Student: This site on a SecB-like chaperone from an unclassified Rhodococcus combines greasy helical surfaces, scattered acidic groups and a strand edge with backbone hydrogen bonds to offer. How can a 63-residue minibinder satisfy them together?

The target: MSQIAGIHGVFTNDIRAEAHHPPLDGPFILENNVNVMGQLSGDEMLVTARYVVTATTDDEDYPETAWTVDFKTIGVWELNSDAEGISHEALQSFALGYGVTTLHPYARETVQNLTGRLGYPGATIEILLSPMMGEEDIEIADPDTFEAS

The starting binder: RRERRFDSPAEAFRYYLRIFRENFGPDNRDGEASLRFLFSRLPPDFAIAEEDGFVVFDLSRLR

Backbone model:
Amino acid sequence: MSQIAGIHGVFTNDIRAEAHHPPLDGPFILENNVNVMGQLSGDEMLVTARYVVTATTDDEDYPETAWTVDFKTIGVWELNSDAEGISHEALQSFALGYGVTTLHPYARETVQNLTGRLGYPGATIEILLSPMMGEEDIEIADPDTFEAS
Amino acid sequence: RRERRFDSPAEAFRYYLRIFRENFGPDNRDGEASLRFLFSRLPPDFAIAEEDGFVVFDLSRLR
Repeated sequence: MSQIAGIHGVFTNDIRAEAHHPPLDGPFILENNVNVMGQLSGDEMLVTARYVVTATTDDEDYPETAWTVDFKTIGVWELNSDAEGISHEALQSFALGYGVTTLHPYARETVQNLTGRLGYPGATIEILLSPMMGEEDIEIADPDTFEAS
Repeated sequence: RRERRFDSPAEAFRYYLRIFRENFGPDNRDGEASLRFLFSRLPPDFAIAEEDGFVVFDLSRLR
């Protein structure tokens, strides 16, 4: 039994982009901080992913911030039934699952577009989700093998 | 601010998967696959925090 009918749309708002210098040469170190929130609005579930991406020159002696982009990518899902009783933790689990993986490709395109407008070669943040995979294609890392390493 | 810390990505996955299934049903395979994929990419020193309704994590650390 599924309570999720499908996605209605994706949009971006609260866009800020700043070049802190005239275009600098790379290479750059990108830092991508993502804040994700799930919330209910009637029969719709909204996931807001705020991306703050900062490019810093790869210079241990004199690092400089080249640019920062800060925007919100918002997805809207429709529920099959009344959302009454969905806990805060359930909204977070939805946001982490469907939300982040759905919204990240849009955020990648937004970063590339905004940084190009700032006079830099369009930046590409990391791919979060490869093409749709079956459940057999995804494994959770074993913490015991990690510690032994 | 409320922080939720886990000993491993596998522990975090199990926690959120249980909550997901309890609230959205046991047969939402796409959502479960997305959770599994996200947590399978986290580094061992990850943190998941909650701040005023936001889950905060650092995507620059995903593999």

Tutor: Every structure and outcome here is a computational prediction, with no assay behind it. Each variant is compared with its parent, the best design so far.

Student: What does G53L+F57A do?

Tutor: It is predicted to weaken binding and is dropped. In the parent, Gly53's backbone hydrogen-bonds to target Gln92, and Phe57 touches target Val36, Leu96 and Val100. The variant cannot be placed reliably, so crowding by leucine and a cavity at alanine are only guesses.

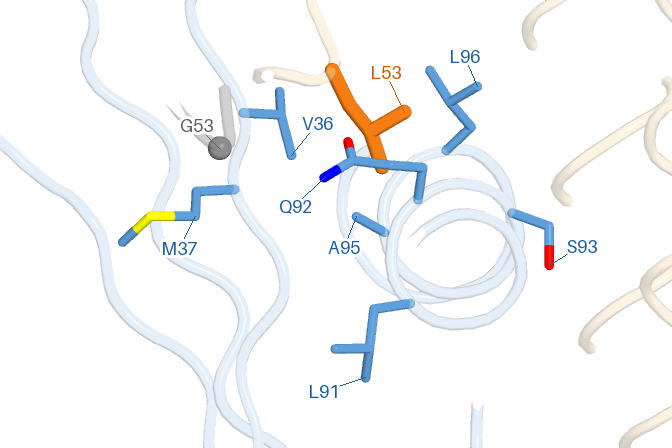
G53L is overlaid on the parent's pose near target Val36, Met37 and Gln92, with the old residue gray, the new orange and the target blue. These views use one predicted model apiece and draw its polar contacts as dashes; only those that persist from model to model count as bonds in the text.

Student: And F37L+L38Q?

Tutor: It scores about level with the parent, which stays. Binder Leu37 keeps phenylalanine's contacts with target Leu128 and Leu129. Binder Gln38 leaves target Leu96 for Val100 and a hydrogen bond to Thr101, perhaps offsetting losses along the binder's strand.

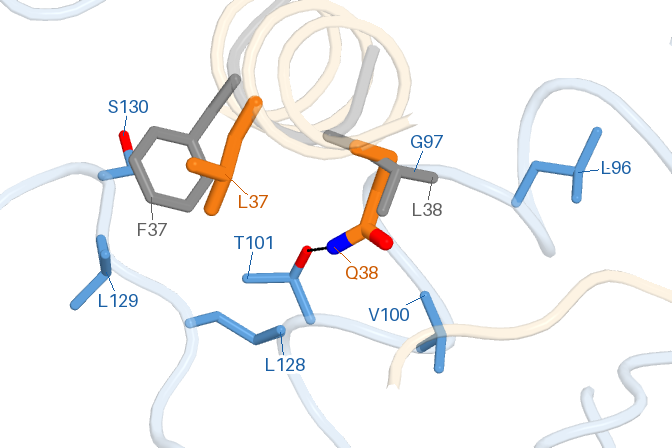
F37L+L38Q is shown with target Leu96, Thr101, Leu128 and Leu129.

Student: What about P9F+Y16M+V56D?

Tutor: Binding is less likely, by the model, and no dependable structure emerges. The parent's Tyr16 covers target Ser93 and Leu96, and its Val56 meets target Asn35. Losing the ring could hurt, as could aspartate, a poor strand former.

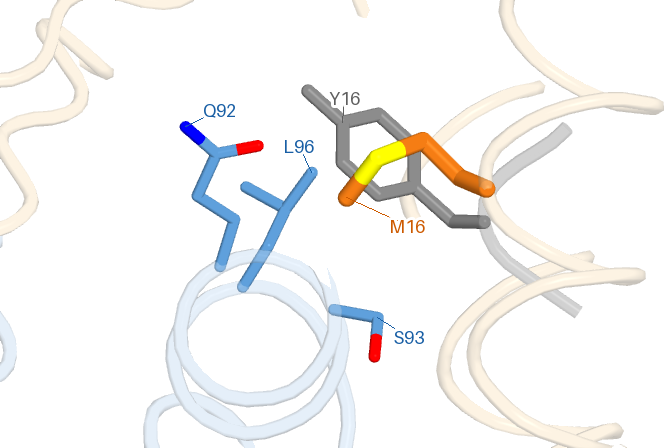
Y16M appears beside target Gln92, Ser93 and Leu96.

Student: How does F20L+E50R+S60R fare?

Tutor: It scores below the parent, with its placement uncertain. All three sites touch the target beforehand: binder Phe20 at target Ser93, Phe94 and Tyr98, binder Glu50 at His88, and binder Ser60 at Glu31 and Asn32. Any could be responsible.

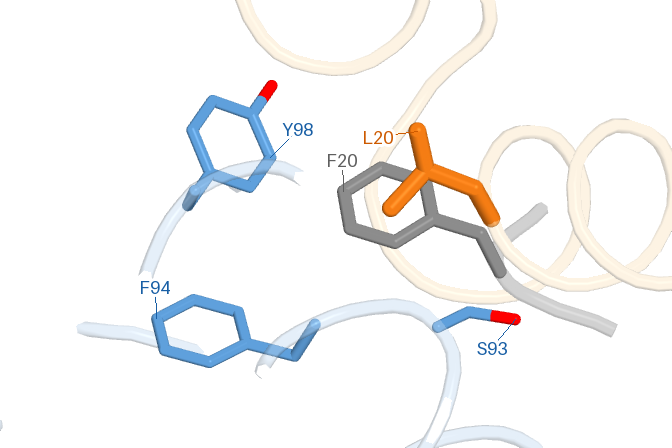
F20L is drawn with target Ser93, Phe94 and Tyr98.

Student: And N28P+L62V?

Tutor: Predicted binding is essentially unchanged, so the parent stays. Proline removes binder Asn28's hydrogen bond to target Ser2, while binder residue 62 contributes little contact either way. The binder shifts, and its Arg4 gains a possibly compensating salt bridge to target Glu89.

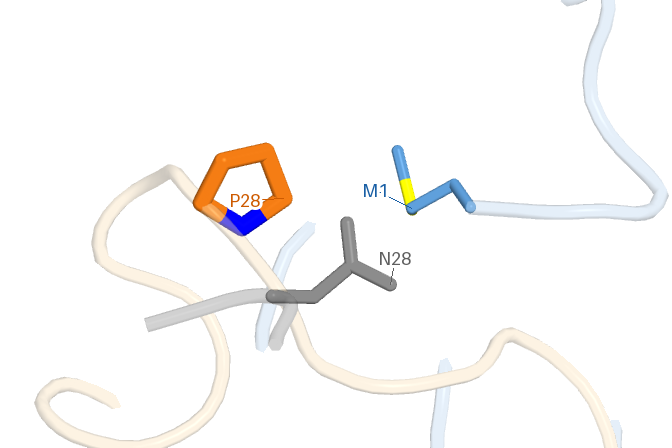
N28P is shown near target Met1, with the parent overlaid on the new pose.

Student: What happens with R2Q+F24L+S34F?

Tutor: The modelled interaction gets much weaker, leaving no trustworthy arrangement. Binder Phe24 originally nestles among target Ile4, Met45, Ile86, Ala90 and Phe94, a pocket leucine may underfill. Phenylalanine may also be too bulky where binder Ser34 meets target Gly97 and Thr101.

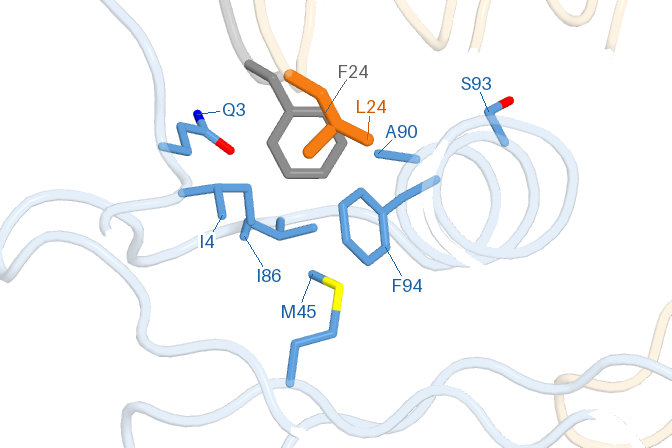
F24L appears among target Ile4, Met45, Ile86, Ala90 and Phe94.

Student: And N23R+L38K?

Tutor: It scores far below the parent and cannot be positioned with confidence. Binder Asn23 and Leu38 originally touch target Ala90 and Leu96, respectively, so long, charged replacements plausibly suit these nonpolar neighbors poorly.

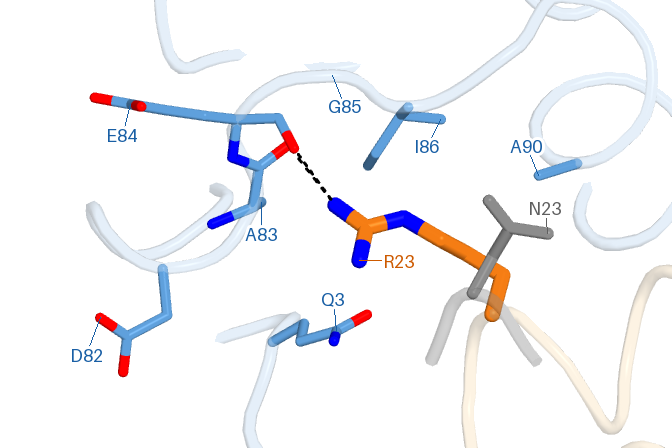
N23R is drawn near target Gln3, Ile86 and Ala90.

Student: What does A10L+L35G do?

Tutor: It is predicted to weaken binding greatly, with the geometry unresolved. The parent's Ala10 only grazes target Ile140, while its Leu35 rests against target Gly97. Glycine would remove that side chain and might loosen the binder's second helix.

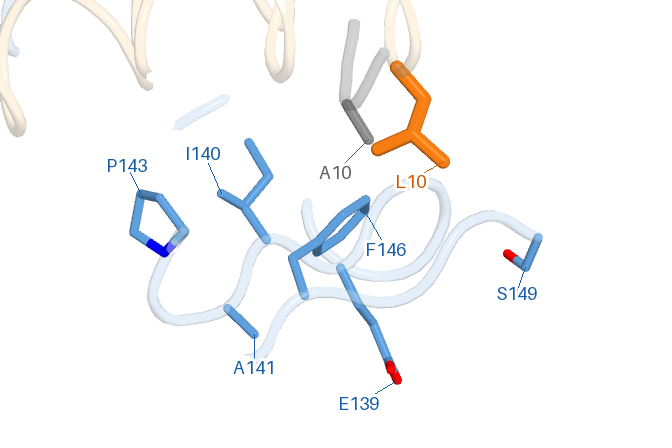
A10L is shown near target Ile140, Pro143 and Phe146.

Student: How about F24M+D30Q+F54Y?

Tutor: The model finds it less likely to bind and offers no reliable contacts to explain why. It alters binder Phe24 in its pocket, binder Asp30 against target Tyr98, and binder Phe54 over the target's strand.

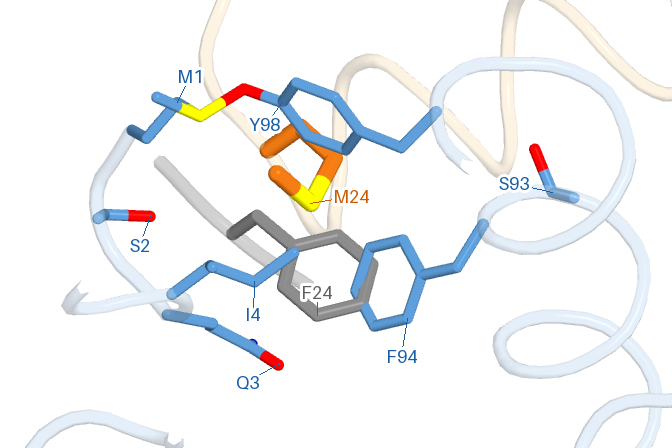
F24M appears with target Ile4, Phe94 and Tyr98.

Student: And N28L+F54M?

Tutor: This is predicted to strengthen binding and becomes the parent. Binder Leu28 trades the hydrogen bond to target Ser2 for packing against Ile4, Phe94 and Tyr98. Binder Met54 retains target Asn35 and Met37 but loses Val36. Covering the greasy patch is a plausible cause, though neither substitution is isolated.

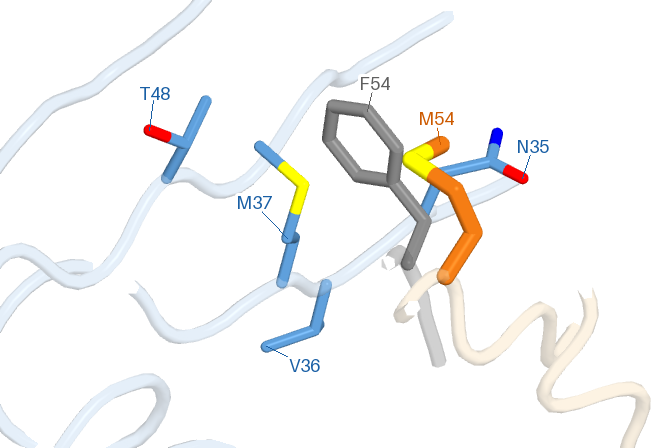
F54M is drawn against target Asn35, Val36 and Met37.

Student: What comes of F20L+E32N?

Tutor: The modelled interaction gets weaker, so the parent stays. Binder Leu20 keeps target Ser93 but loses Phe94, and the pose moves. Binder residue 32 has no stable contact in either form, which points tentatively to the missing ring.

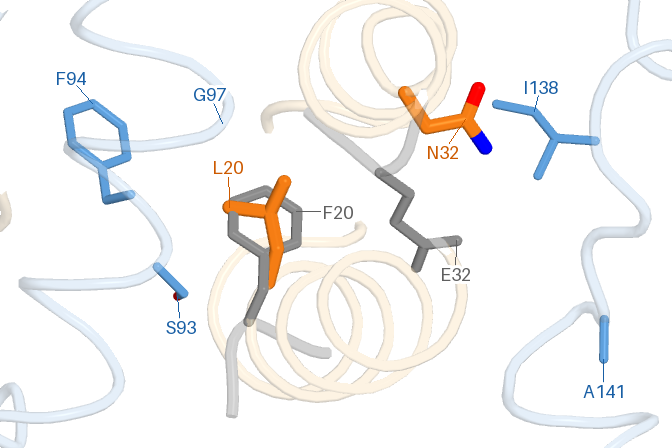
F20L+E32N is shown with target Ser93, Phe94 and Ile138.

Student: And N23I+R29M?

Tutor: It is far less likely to bind, by the model, and its position is unclear. Binder Asn23 originally touches target Ala90 and hydrogen-bonds through its backbone to Gln3, whereas binder Arg29 has no lasting partner. Branched isoleucine may fit that helical site badly.

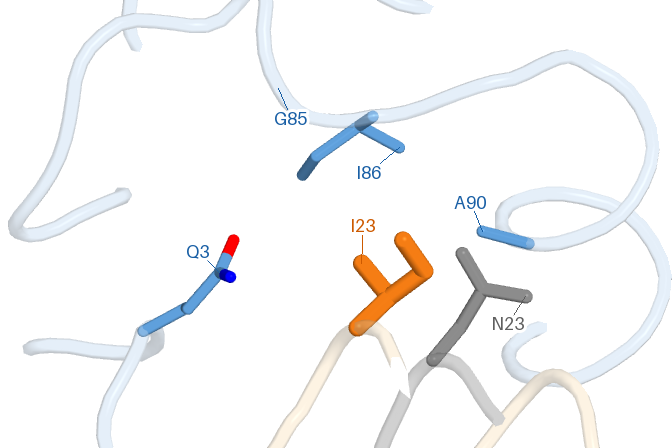
N23I appears near target Gln3, Ile86 and Ala90.

Student: What about R29M+L62F?

Tutor: It scores below the parent. Binder residue 29 still makes no firm contact, while Phe62 settles onto target Glu126, which leucine only brushes. The pose shifts, but the contacts do not explain the decline.

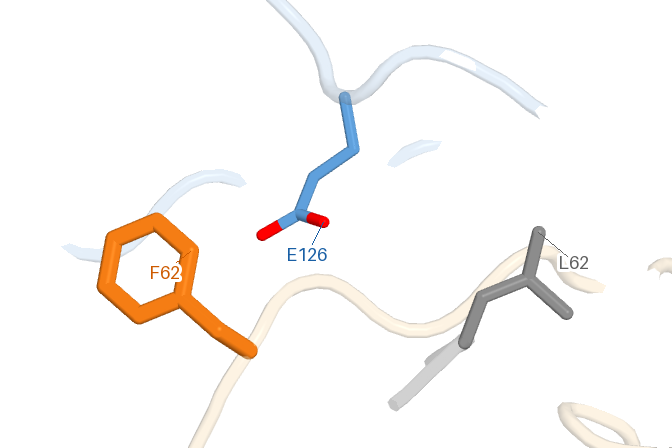
L62F is drawn beside target Glu126, with the parent overlaid on the new pose.

Student: How does S34L+F37A fare?

Tutor: It scores above the parent and replaces it. Binder Leu34 adds target Tyr98 to serine's contacts with Gly97 and Thr101. Binder Ala37 keeps target Leu129 but loses Leu128 and Ser130, and binder Arg41 gains a hydrogen bond to target Ile127's backbone. Redistributing hydrophobic bulk may seat this helix better.

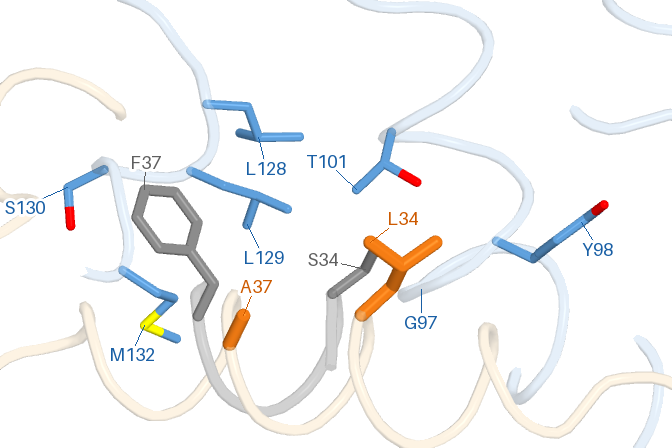
S34L+F37A is shown with target Gly97, Tyr98, Thr101 and Leu129.

Student: And D30P+M54F?

Tutor: It is predicted to weaken binding and is set aside. Binder Phe54 reaches target Asn35 and Val36 besides methionine's Met37, while binder residue 30 goes from no regular contact to skimming target Tyr98. These gains do not explain the result, though proline might strain its helix.

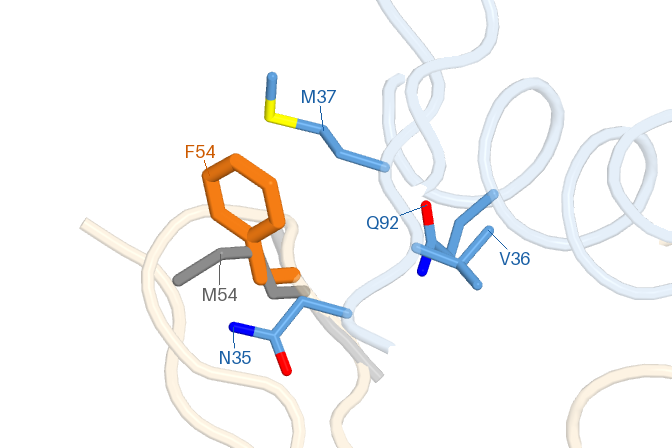
M54F appears against target Asn35, Val36 and Met37.

Student: What does F13I+L62M do?

Tutor: The modelled interaction weakens. Binder Ile13 loses phenylalanine's contact with target Ile140, and binder Glu50 loses its hydrogen bond to target His88. Closer packing of binder Met62 on target Leu128 apparently cannot compensate.

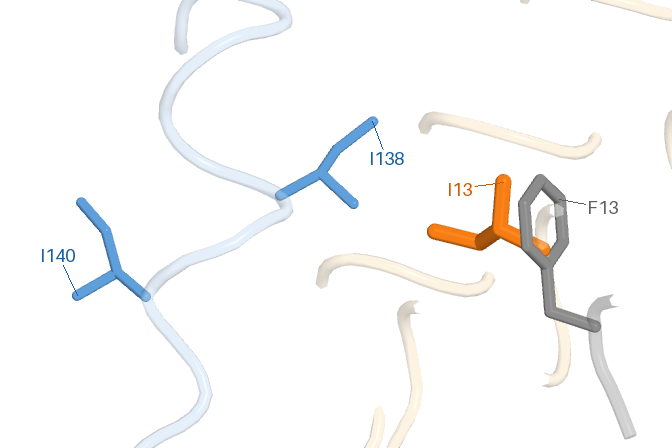
F13I is drawn near target Ile138 and Ile140.

Student: And R14E+L59V?

Tutor: Binding becomes less likely, by the model. Binder Val59 preserves leucine's contacts with target Asn32, Val34 and Leu128, though nearby strand packing changes. Binder Glu14 loses arginine's glancing contact with target Pro143, and its charge may be unwelcome near that acidic stretch.

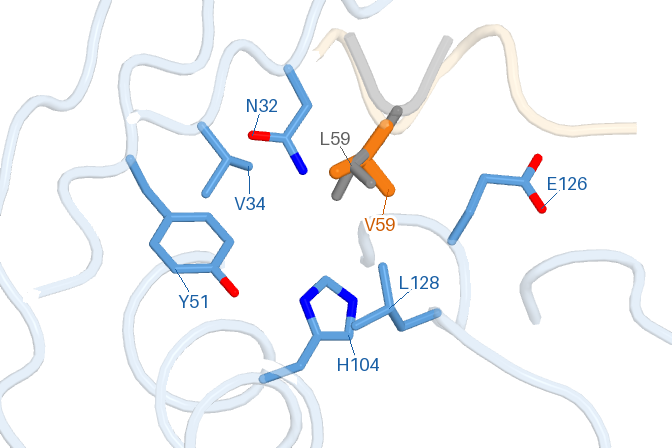
L59V is shown among target Asn32, Val34 and Leu128.

Student: What about M54V+V56T+F57L?

Tutor: It is predicted to strengthen binding greatly and is carried forward. Binder Val54 touches target Asn35 as well as Met37, and binder Thr56 turns a marginal contact into a hydrogen bond with Asn35. Binder Leu57 keeps backbone pairing with target Val34 but loses packing on Val36 and Leu96. Valine and threonine favor strands, which may help, but credit belongs to the trio.

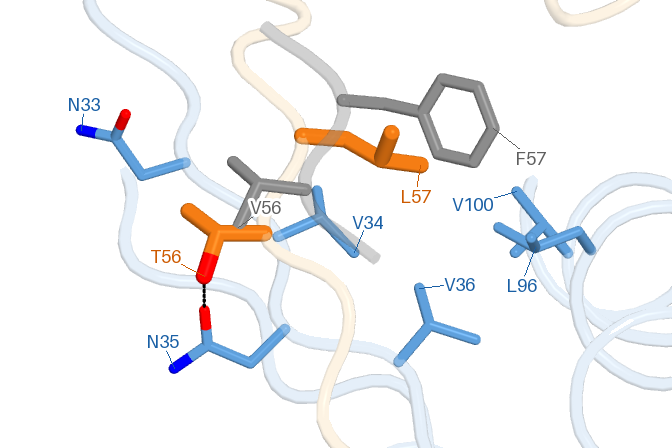
V56T+F57L appears with target Val34, Asn35, Val36 and Leu96.

Student: Which design comes out best overall?

Tutor: That last variant, which carries N28L+S34L+F37A+F54V+V56T+F57L relative to the start. It scores far above the starting binder, with a confidently predicted interface.

Its sequence: RRERRFDSPAEAFRYYLRIFRENFGPDLRDGEALLRALFSRLPPDFAIAEEDGVVTLDLSRLR

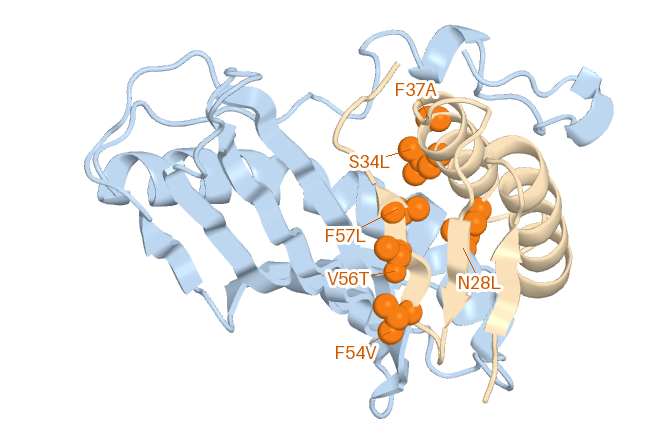
The final complex shows the target in pale blue and the binder in pale orange, with side chains changed from the start as orange spheres.

Student: So what does this target want from a binder?

Tutor: The predictions favor hydrophobic cover over the target's helical surface from Ala90 to Thr101. On the binder, that means aromatic Tyr16, Phe20 and Phe24, with leucines at 28, 34, 35 and 38. Alanine suffices at 37 alongside Leu34, and Asn23 sits by target Gln3 and Ala90.

They also favor pairing with the target's strand, where binder Val55, Leu57 and Leu59 make backbone hydrogen bonds to target Val36, Val34 and Asn32. Compact binder Val54 and hydrogen-bonding Thr56 attend to target Asn35.

Because substitutions come in groups, the warnings are inferences. The predictions disfavor removing the binder's rings at 13, 16, 20 or 24, and placing positive charge at 23 or 38, isoleucine at 23, phenylalanine at 34, glycine at 35 or aspartate at 56. Extra contact alone, as with bulkier residues at 54 or 62, does not ensure stronger predicted binding.